# Reading a nanobody interface on an archaeal DNA primase, one mutation at a time

An arginine on a helix is the most distinctive feature of this site: a long, positively charged side chain that can pair with an acid or lie against a flat ring. It belongs to the target, DNA primase from Nitrosopumilales, an enzyme of the family that makes the short primers from which DNA copying starts. The sequence shown may be one domain of the protein.

Target, DNA primase: MEELTPQRVADILKDATKDIKQQTTEPKKVSEVDKQLADATSKVYNDLNETLEAVGLDSNNEQLFKVPISELVDKLSTQTGIKYLILDGIITQRLLDGANQSGIEYIVGHRIANVSNSDGVILKTFTELGIT

The binder is a nanobody, a single antibody domain that usually meets its target through three loops, CDR1, CDR2 and CDR3.

Starting nanobody: QVQLVESGGGLVQAGGSLRLSCAASGSTSSIYSTGWYRQAPGKERELVAAIRSGGPSTYYADSVKGRFTISRDNAKNTVYLQMNSLKPEDTAVYYCAALTEYGLFDYWGQGTQVTVSS

Modelled complex:
Amino acid sequence: MEELTPQRVADILKDATKDIKQQTTEPKKVSEVDKQLADATSKVYNDLNETLEAVGLDSNNEQLFKVPISELVDKLSTQTGIKYLILDGIITQRLLDGANQSGIEYIVGHRIANVSNSDGVILKTFTELGIT
Amino acid sequence: QVQLVESGGGLVQAGGSLRLSCAASGSTSSIYSTGWYRQAPGKERELVAAIRSGGPSTYYADSVKGRFTISRDNAKNTVYLQMNSLKPEDTAVYYCAALTEYGLFDYWGQGTQVTVSS
């Protein structure tokens, strides 16, 4: 944090007041990422749940593919343009390693199984997004 | 470690039925889902059906929907594929495979031949 000069104190205090509000509302920033993810997920969830399938969405929330979860890593090796990966299954380190190779930003599933390194991919469960 | 043993294959006339069994042994609590794959001569292996070990989730390939039913008997650690209204196109070696919580399909059976004559 930069420090204070007398006349800049009013400007800095205005910014600090916004910073304090943002600190007290930091869950809101996380909530907005969760809202984006929940919105994309909710559009496919009812058709995906209990099917043992995964859906890949592009940056426009358009479906690029829908495949069985058992064939997902192979699919990731040939598909480009994936932003969201949503699966009726478990997020594993093996899946995450394949997803990093593909440049995927978000993965949603039922459970995260002891992942040690997400490498910047945002992992969420349906429960964390309020979807069940 | 998980071992899978298939049974129930054979020769059947078109329109007939067969039931395949996949008996699992070993560390079966690690299994997330069990699936049936098939491979016909000169074709790639394809997933036919899959079932989650702890719930109702099932998958069917479009080519078998309405004709094949996958089920599980947890007491016997056995997954079944009931194949009805069989067609010559269903002729293939059928493989059972298990997907564990930590990977892709990590365990495979030896395969069982299904031959459908017209």
């Amino acid at each position: 944090m930069e420090e204070l000069t007398p006349q800049r104190v009013a400007d800095i205090l205005k910014d600090a007041t916004k910073d304090i509000k943002q600190q007290t509302t930091e869950p809101k920033k996380v909530s907005e990422v969760d809202k984006q993810l929940a919105d994309a997920t909710s559009k496919v969830y009812n058709d995906l749940n209990e099917t043992l399938e995964a859906v890949g969405l592009d940056s426009n929330n358009e479906q690029l593919f829908k495949v069985p979860i058992s064939e997902l890593v192979d699919k990731l090796s040939t598909q480009t343009g994936i932003k969201y990966l949503i699966l009726d299954g478990i997020i594993t380190q093996r899946l995450l390693d394949g997803a990093n190779q593909s440049g995927i930003e978000y993965i949603v599933g039922h459970r995260i199984a002891n992942v040690s390194n997400s490498d910047g991919v945002i992992l969420k469960t349906f429960t964390e997004l309020g979807i069940t | 470690q998980v071992q899978l043993v298939e049974s129930g294959g054979g020769l059947v006339q078109a329109g007939g039925s067969l039931r395949l069994s996949c008996a699992a042994s070993g560390s079966t609590s690690s299994i997330y889902s069990t699936g049936w794959y098939r491979q016909a001569p000169g074709k790639e292996r394809e997933l036919v059906a899959a079932i989650r070990s702890g719930g109702p989730s099932t998958y069917y390939a479009d080519s078998v929907k309405g004709r094949f039913t996958i089920s599980r008997d947890n007491a016997k650690n056995t997954v079944y594929l009931q194949m009805n209204s069989l067609k010559p196109e269903d002729t293939a070696v059928y493989y059972c495979a298990a997907l564990t919580e930590y990977g892709l399909f990590d365990y495979w059976g030896q395969g069982t031949q299904v031959t459908v004559s017209s």

Both chains are numbered sequentially as shown, not by an antibody numbering scheme.

The arginine is Arg94. Around it lie a greasy patch (Ile69, Ile90, and Pro68 at the edge), small or polar groups (Ser70, Gly89, Thr92), a second arginine, Arg111, and an acidic stretch with Glu50, Glu53 and Asp88 around Leu52.

In the starting model, the binder's CDR3 covers the arginine side of this site. Its Leu99 sits against Ile69, Glu101 forms a salt bridge with Arg111 and rests on Ile90, and Asp106 forms a salt bridge with Arg94. CDR1 adds Tyr32, against Ile69, Gly89 and Ile90. CDR2 handles the acidic stretch: Ser57 lies against Glu50 and Leu52, Thr58 pairs with Glu50 backbone to backbone, and Tyr59 covers Glu53 and Pro68. From the framework, Tyr37 hydrogen-bonds to Ser70 and Leu47 lies on Pro68.

Each effect below comes from comparing how a structure prediction model rates the interfaces, so structures and outcomes alike are computed, not measured. Whether any of these designs binds in reality is unknown. Each variant is compared with the working design, the best one at that point.

## F105L

This mutation in CDR3 replaces an aromatic ring with a smaller, branched greasy side chain. The variant is predicted to bind better, and it becomes the working design. Phe105 has no lasting contact with the target, while Leu105 lightly touches the target's Ser70 and Arg94. Nearby, the binder's Tyr102 now rests against the target's Asn114. Perhaps the smaller side chain fits this edge of the interface more easily, but the new contacts are slim evidence.

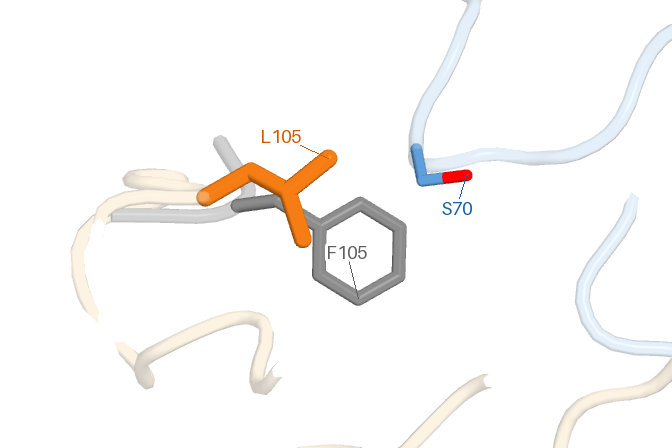
F105L in close-up, with the old phenylalanine in gray, the new leucine in orange and the target's Ser70 in blue. Throughout, dashed lines are the polar contacts of just the one model drawn; a bond that most other predictions lack is treated as absent in the text.

## L104F

One position earlier in CDR3, leucine becomes phenylalanine. Computed binding goes up, and the mutation is kept. Leu104 already lies against the target's Arg94, and Phe104 keeps that contact, now with a flat aromatic ring. The binder's Glu101 loses its contact with Ile90 along the way. A likely reason for the gain is that an aromatic ring is a good partner for a positively charged arginine.

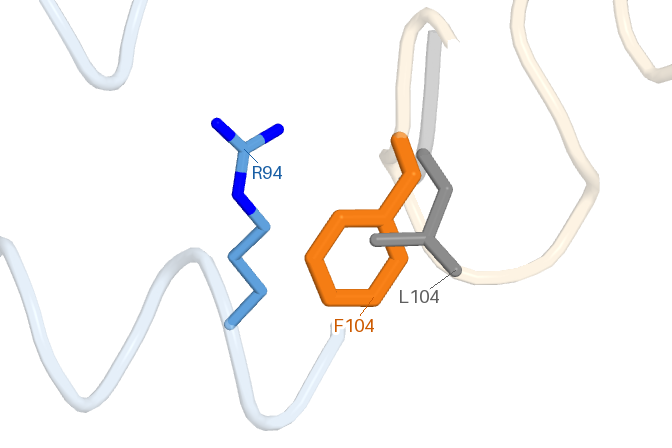
L104F in close-up, beside the target's Arg94.

## F104P

The same position now takes proline, which is compact and has no aromatic ring. The variant ranks worse in silico, so the working design keeps Phe104. Where the phenylalanine lies firmly against the target's Arg94, the proline only grazes it. The loss fits the idea that Arg94 wants a broad partner here, which proline is too small to provide.

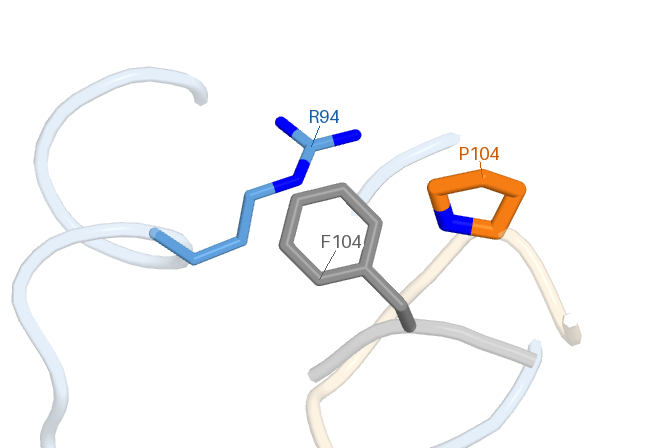
F104P in close-up near the target's Arg94, with the old binder laid onto the new pose.

## L105V

Valine is also greasy but one carbon smaller than leucine. This variant underperforms the working design in silico, and Leu105 stays. The leucine's light touch on the target's Arg94 gives way to an equally light touch on Ser70. Other contacts move both ways: the binder's Phe104 reaches Val73 and its Asp106 forms a salt bridge with Arg94, but Tyr32 lets go of Gly89. On paper that looks like a fair trade, so the contacts don't explain the result. The smaller size of valine may play a part.

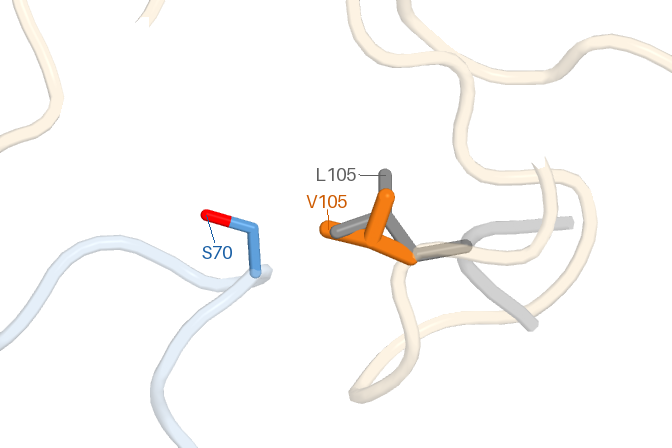
L105V in close-up, with the target's Ser70.

## S57V

Attention moves to CDR2, where Ser57 faces the acidic stretch. In the working design it lies against the target's Glu50 and Leu52 and hydrogen-bonds to Asp88. Valine is close to serine in size but has no polar group.

The variant is predicted to bind worse, and it is set aside. Val57 still covers Glu50 and Leu52 and adds Thr51, while the binder's Tyr59 gains Leu52. Yet the hydrogen bond to Asp88 is gone, and so are two neighboring contacts with Glu50: the one from Pro56 and the backbone pairing from Thr58. The probable lesson is that extra greasy contact doesn't make up for lost polar partners beside acidic residues.

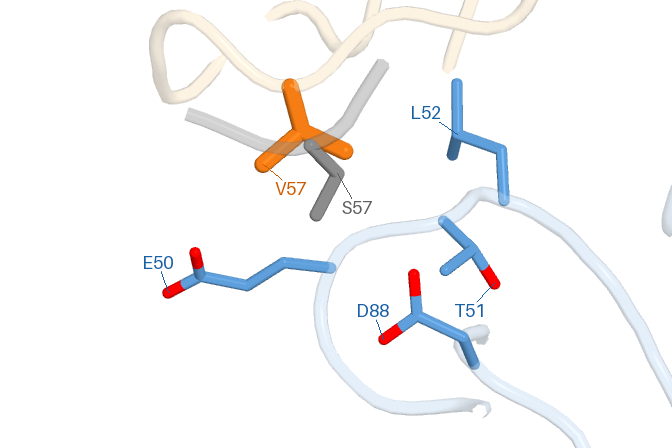
S57V in close-up, with the target's Glu50, Thr51, Leu52 and Asp88.

## L99F

Leu99, in CDR3, sits against the target's Ile69 and Ser70. Phenylalanine is greasy too, but bulkier. Computed binding goes down sharply, and Leu99 is retained. Phe99 keeps Ser70 but loses Ile69. The disturbance spreads: the binder's Tyr32 loses Gly89, and Glu101 loses its salt bridge with Arg111. The ring is probably too large for the space that leucine fills.

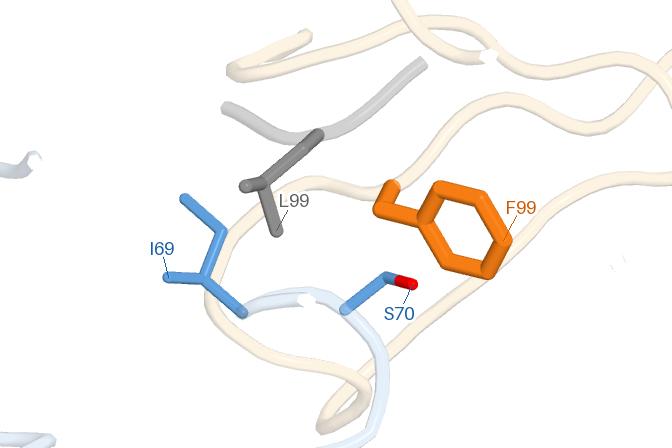
L99F in close-up, with the target's Ile69 and Ser70.

## E101D

Aspartate carries the same negative charge as glutamate on a side chain one carbon shorter. The variant ranks far worse by prediction, so Glu101 remains. In the working design, Glu101 forms a salt bridge with the target's Arg111. Asp101 makes only glancing contact with Ile90, Thr92 and Arg111, and the salt bridge is lost. Since the charge is unchanged, the shorter reach is the likely cause.

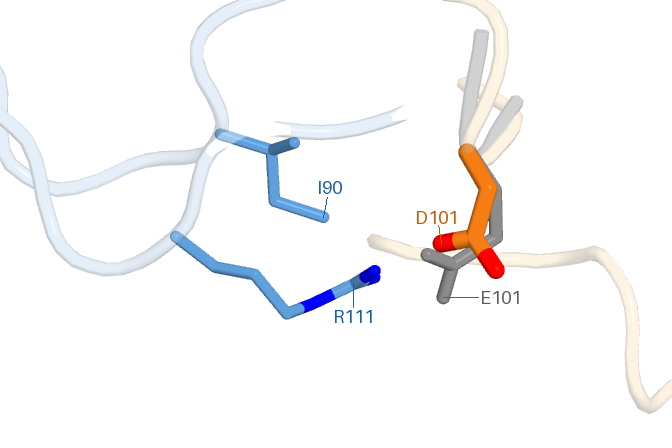
E101D in close-up, with the target's Ile90 and Arg111.

## L99S

Back at position 99, serine is small and polar where leucine is greasy. The variant is predicted to bind far worse and is not carried forward. Ser99 has no lasting contact with the target, so the hold on Ile69 and Ser70 disappears. The binder's Tyr32 also comes away from Ile69, and the whole binder settles in a shifted position. Serine presumably offers too little greasy surface to hold the patch around Ile69.

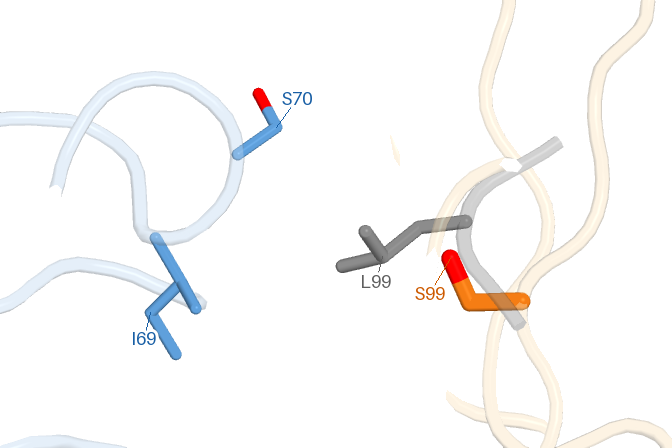
L99S in close-up, with the target's Ile69 and Ser70.

## F104M

Methionine is long, flexible and greasy, but not aromatic. Here it replaces Phe104, and the variant underperforms in silico; the phenylalanine stays. Met104 still lies against the target's Arg94. The binder's Glu101 regains Ile90, while the binder's Arg52 loses its contact with the target's Leu52. Because contact with Arg94 survives, touching it seems not to be enough, and the aromatic ring itself probably matters.

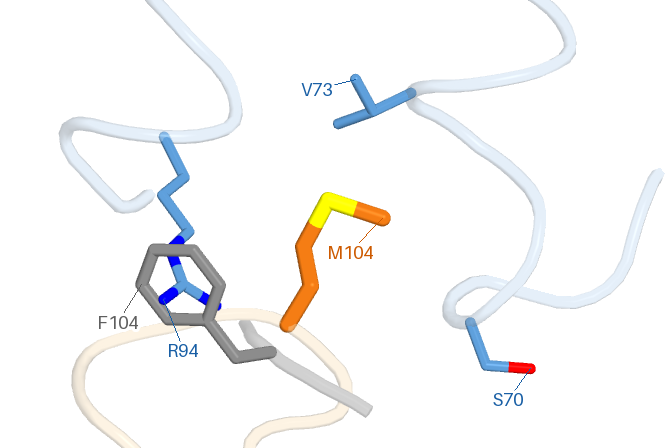
F104M in close-up, with the target's Ser70, Val73 and Arg94.

## Y102Q

Tyr102, in CDR3, rests against the target's Asn114. Glutamine swaps its ring for a smaller, polar side chain. The variant outperforms the working design in silico and takes its place. Gln102 leaves Asn114 and brushes Thr92 and Arg94 instead, and the binder's Arg52 no longer lies on the target's Leu52. Firm contacts are lost and only light ones gained, so the contact list does not account for the improvement.

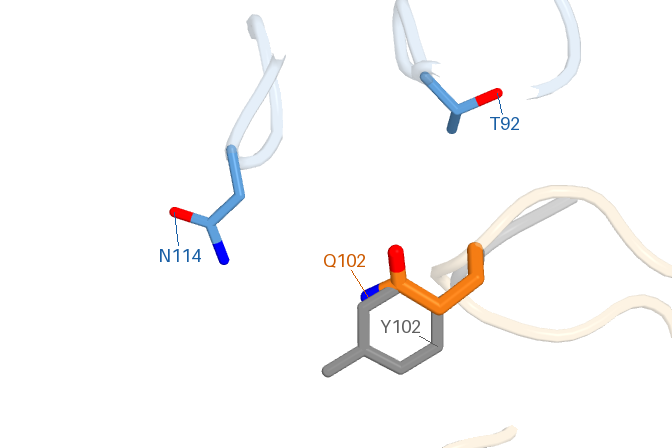
Y102Q in close-up, with the target's Thr92 and Asn114.

## S57Y

Tyrosine at position 57 keeps a hydroxyl group, as serine has, but adds a large ring. Computed binding falls steeply, and Ser57 is kept. The model does not settle on a trustworthy placement for this variant, so its contacts can't be compared with serine's hold on the target's Glu50, Leu52 and Asp88. Sheer bulk is the most plausible problem.

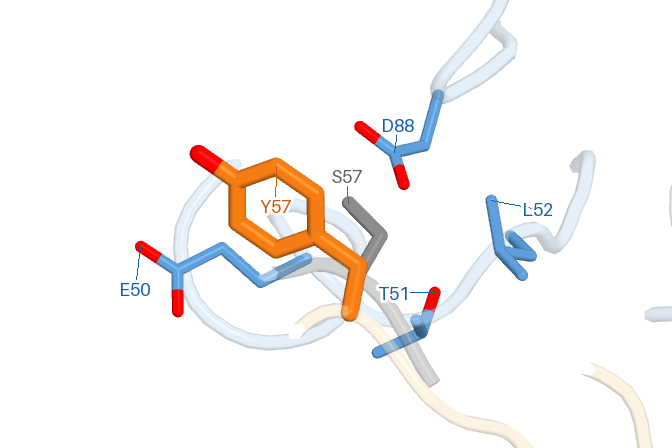
S57Y in close-up, with the target's Glu50, Thr51, Leu52 and Asp88.

## P56A

Next door in CDR2, Pro56 lies against the target's Glu50. Alanine trims it to a single methyl group. Predicted binding is essentially unchanged, and the working design stays as it is. Ala56 touches Glu50 only lightly, which suggests that this contact contributes little by itself.

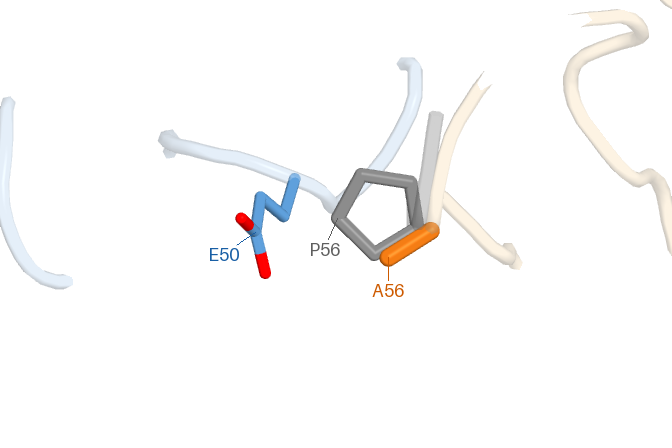
P56A in close-up, with the target's Glu50.

## D106E

Asp106 forms a salt bridge with the target's Arg94 in the starting model, but in the working design it has no lasting contact with the target. Glutamate keeps the charge and adds length. The variant ranks level with the working design in silico, and Asp106 is retained. Glu106 finds no steady partner either, which fits the flat result.

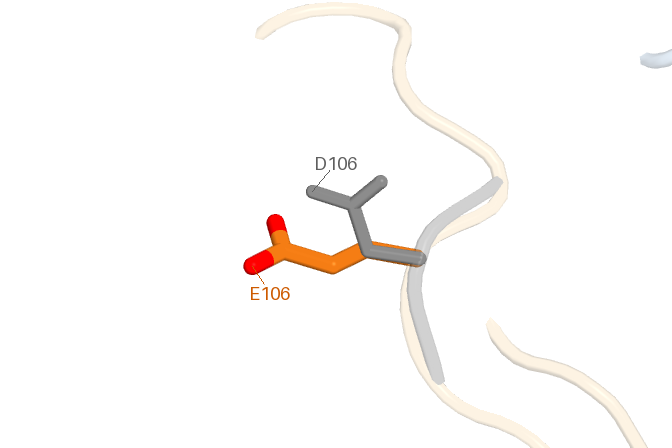
D106E in close-up, where no target residue is near enough to be drawn.

## S57R

Arginine brings a positive charge to position 57, close to the target's acidic Glu50 and Asp88. It is also far larger than serine. The variant is predicted to bind much worse, and Ser57 stays in place. Again the model gives no reliable placement, so the loss can't be traced to particular contacts. Opposite charge evidently doesn't rescue the variant, and size is the likelier obstacle.

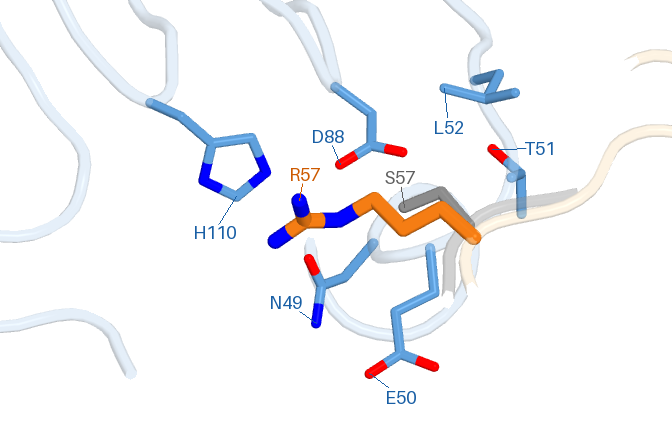
S57R in close-up, with the target's Asn49, Glu50, Thr51, Leu52, Asp88 and His110.

## L99H

Histidine gives position 99 a ring that is smaller than phenylalanine's and more polar. Computed binding drops by a large margin, and Leu99 holds its place. His99 still lies against the target's Ile69 but gives up Ser70. Its polarity is probably a poor match for a greasy neighbor such as Ile69.

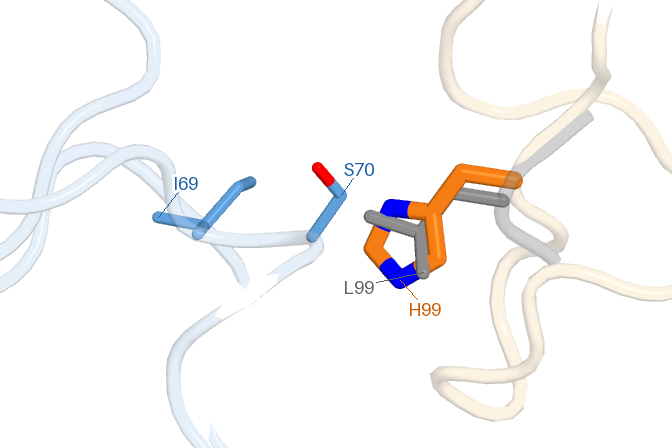
L99H in close-up, with the target's Ile69 and Ser70.

## L105R

At position 105, arginine replaces a compact greasy side chain with a long, charged one. The variant ranks worse in the predictions, and the working design keeps Leu105. The leucine's light touches on the target's Ser70 and Arg94 vanish, and Arg105 has no steady contact of its own. Repulsion between its positive charge and that of Arg94 may contribute.

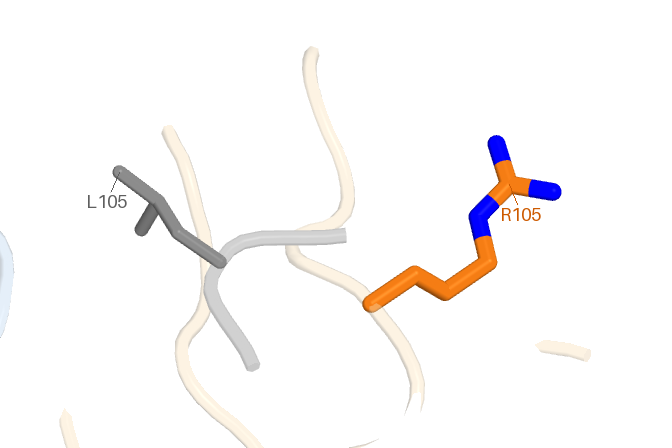
L105R in close-up, with the old binder laid onto the new pose and no target residue near enough to be drawn.

## The resulting design

The overall best is the working design carrying F105L + L104F + Y102Q. It is predicted to bind far better than the starting nanobody, and its modelled interface is a confident one.

Best design: QVQLVESGGGLVQAGGSLRLSCAASGSTSSIYSTGWYRQAPGKERELVAAIRSGGPSTYYADSVKGRFTISRDNAKNTVYLQMNSLKPEDTAVYYCAALTEQGFLDYWGQGTQVTVSS

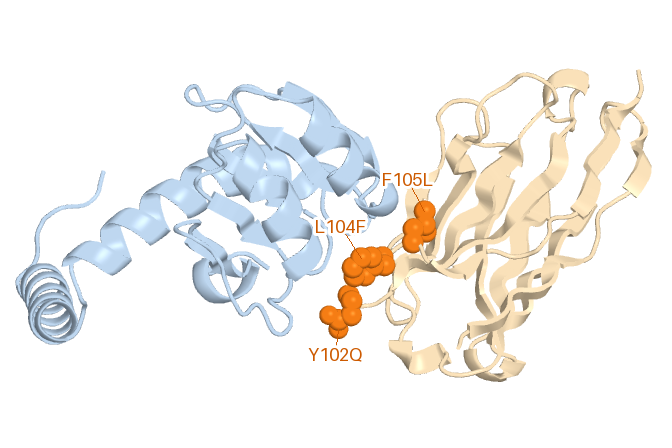
The whole complex, with the target in pale blue, the binder in pale orange and the side chains that differ from the start as orange spheres.

## What this target wants from a binder

The predictions favor a CDR3 that matches each part of the site with a different chemistry. Position 99 needs leucine's moderate, greasy bulk against the target's Ile69 and Ser70; a larger ring, a small polar group and histidine all cost a great deal. Position 101 needs an acid long enough to reach Arg111, and shortening it is costly. Position 104 favors an aromatic ring against Arg94, ahead of leucine, methionine and proline.

Position 105 favors leucine over phenylalanine, valine and arginine, though its contacts are too light to say why. Glutamine does better than tyrosine at 102, also without a clear explanation.

In CDR2, position 57 should stay small and polar beside Glu50 and Asp88. Avoid bulky side chains there, even positively charged ones, and don't trade the polar group for a greasy one. Positions 56 and 106 tolerate the single change tried at each.

The other contacts were never tested by mutation: Tyr32 on the greasy patch, Tyr37 with Ser70, Leu47 and Tyr59 on Pro68, and the backbone hydrogen bonds from Thr58 to Glu50 and from Gly103 to Arg94. They are sensible to preserve, but their importance is inferred from the model alone.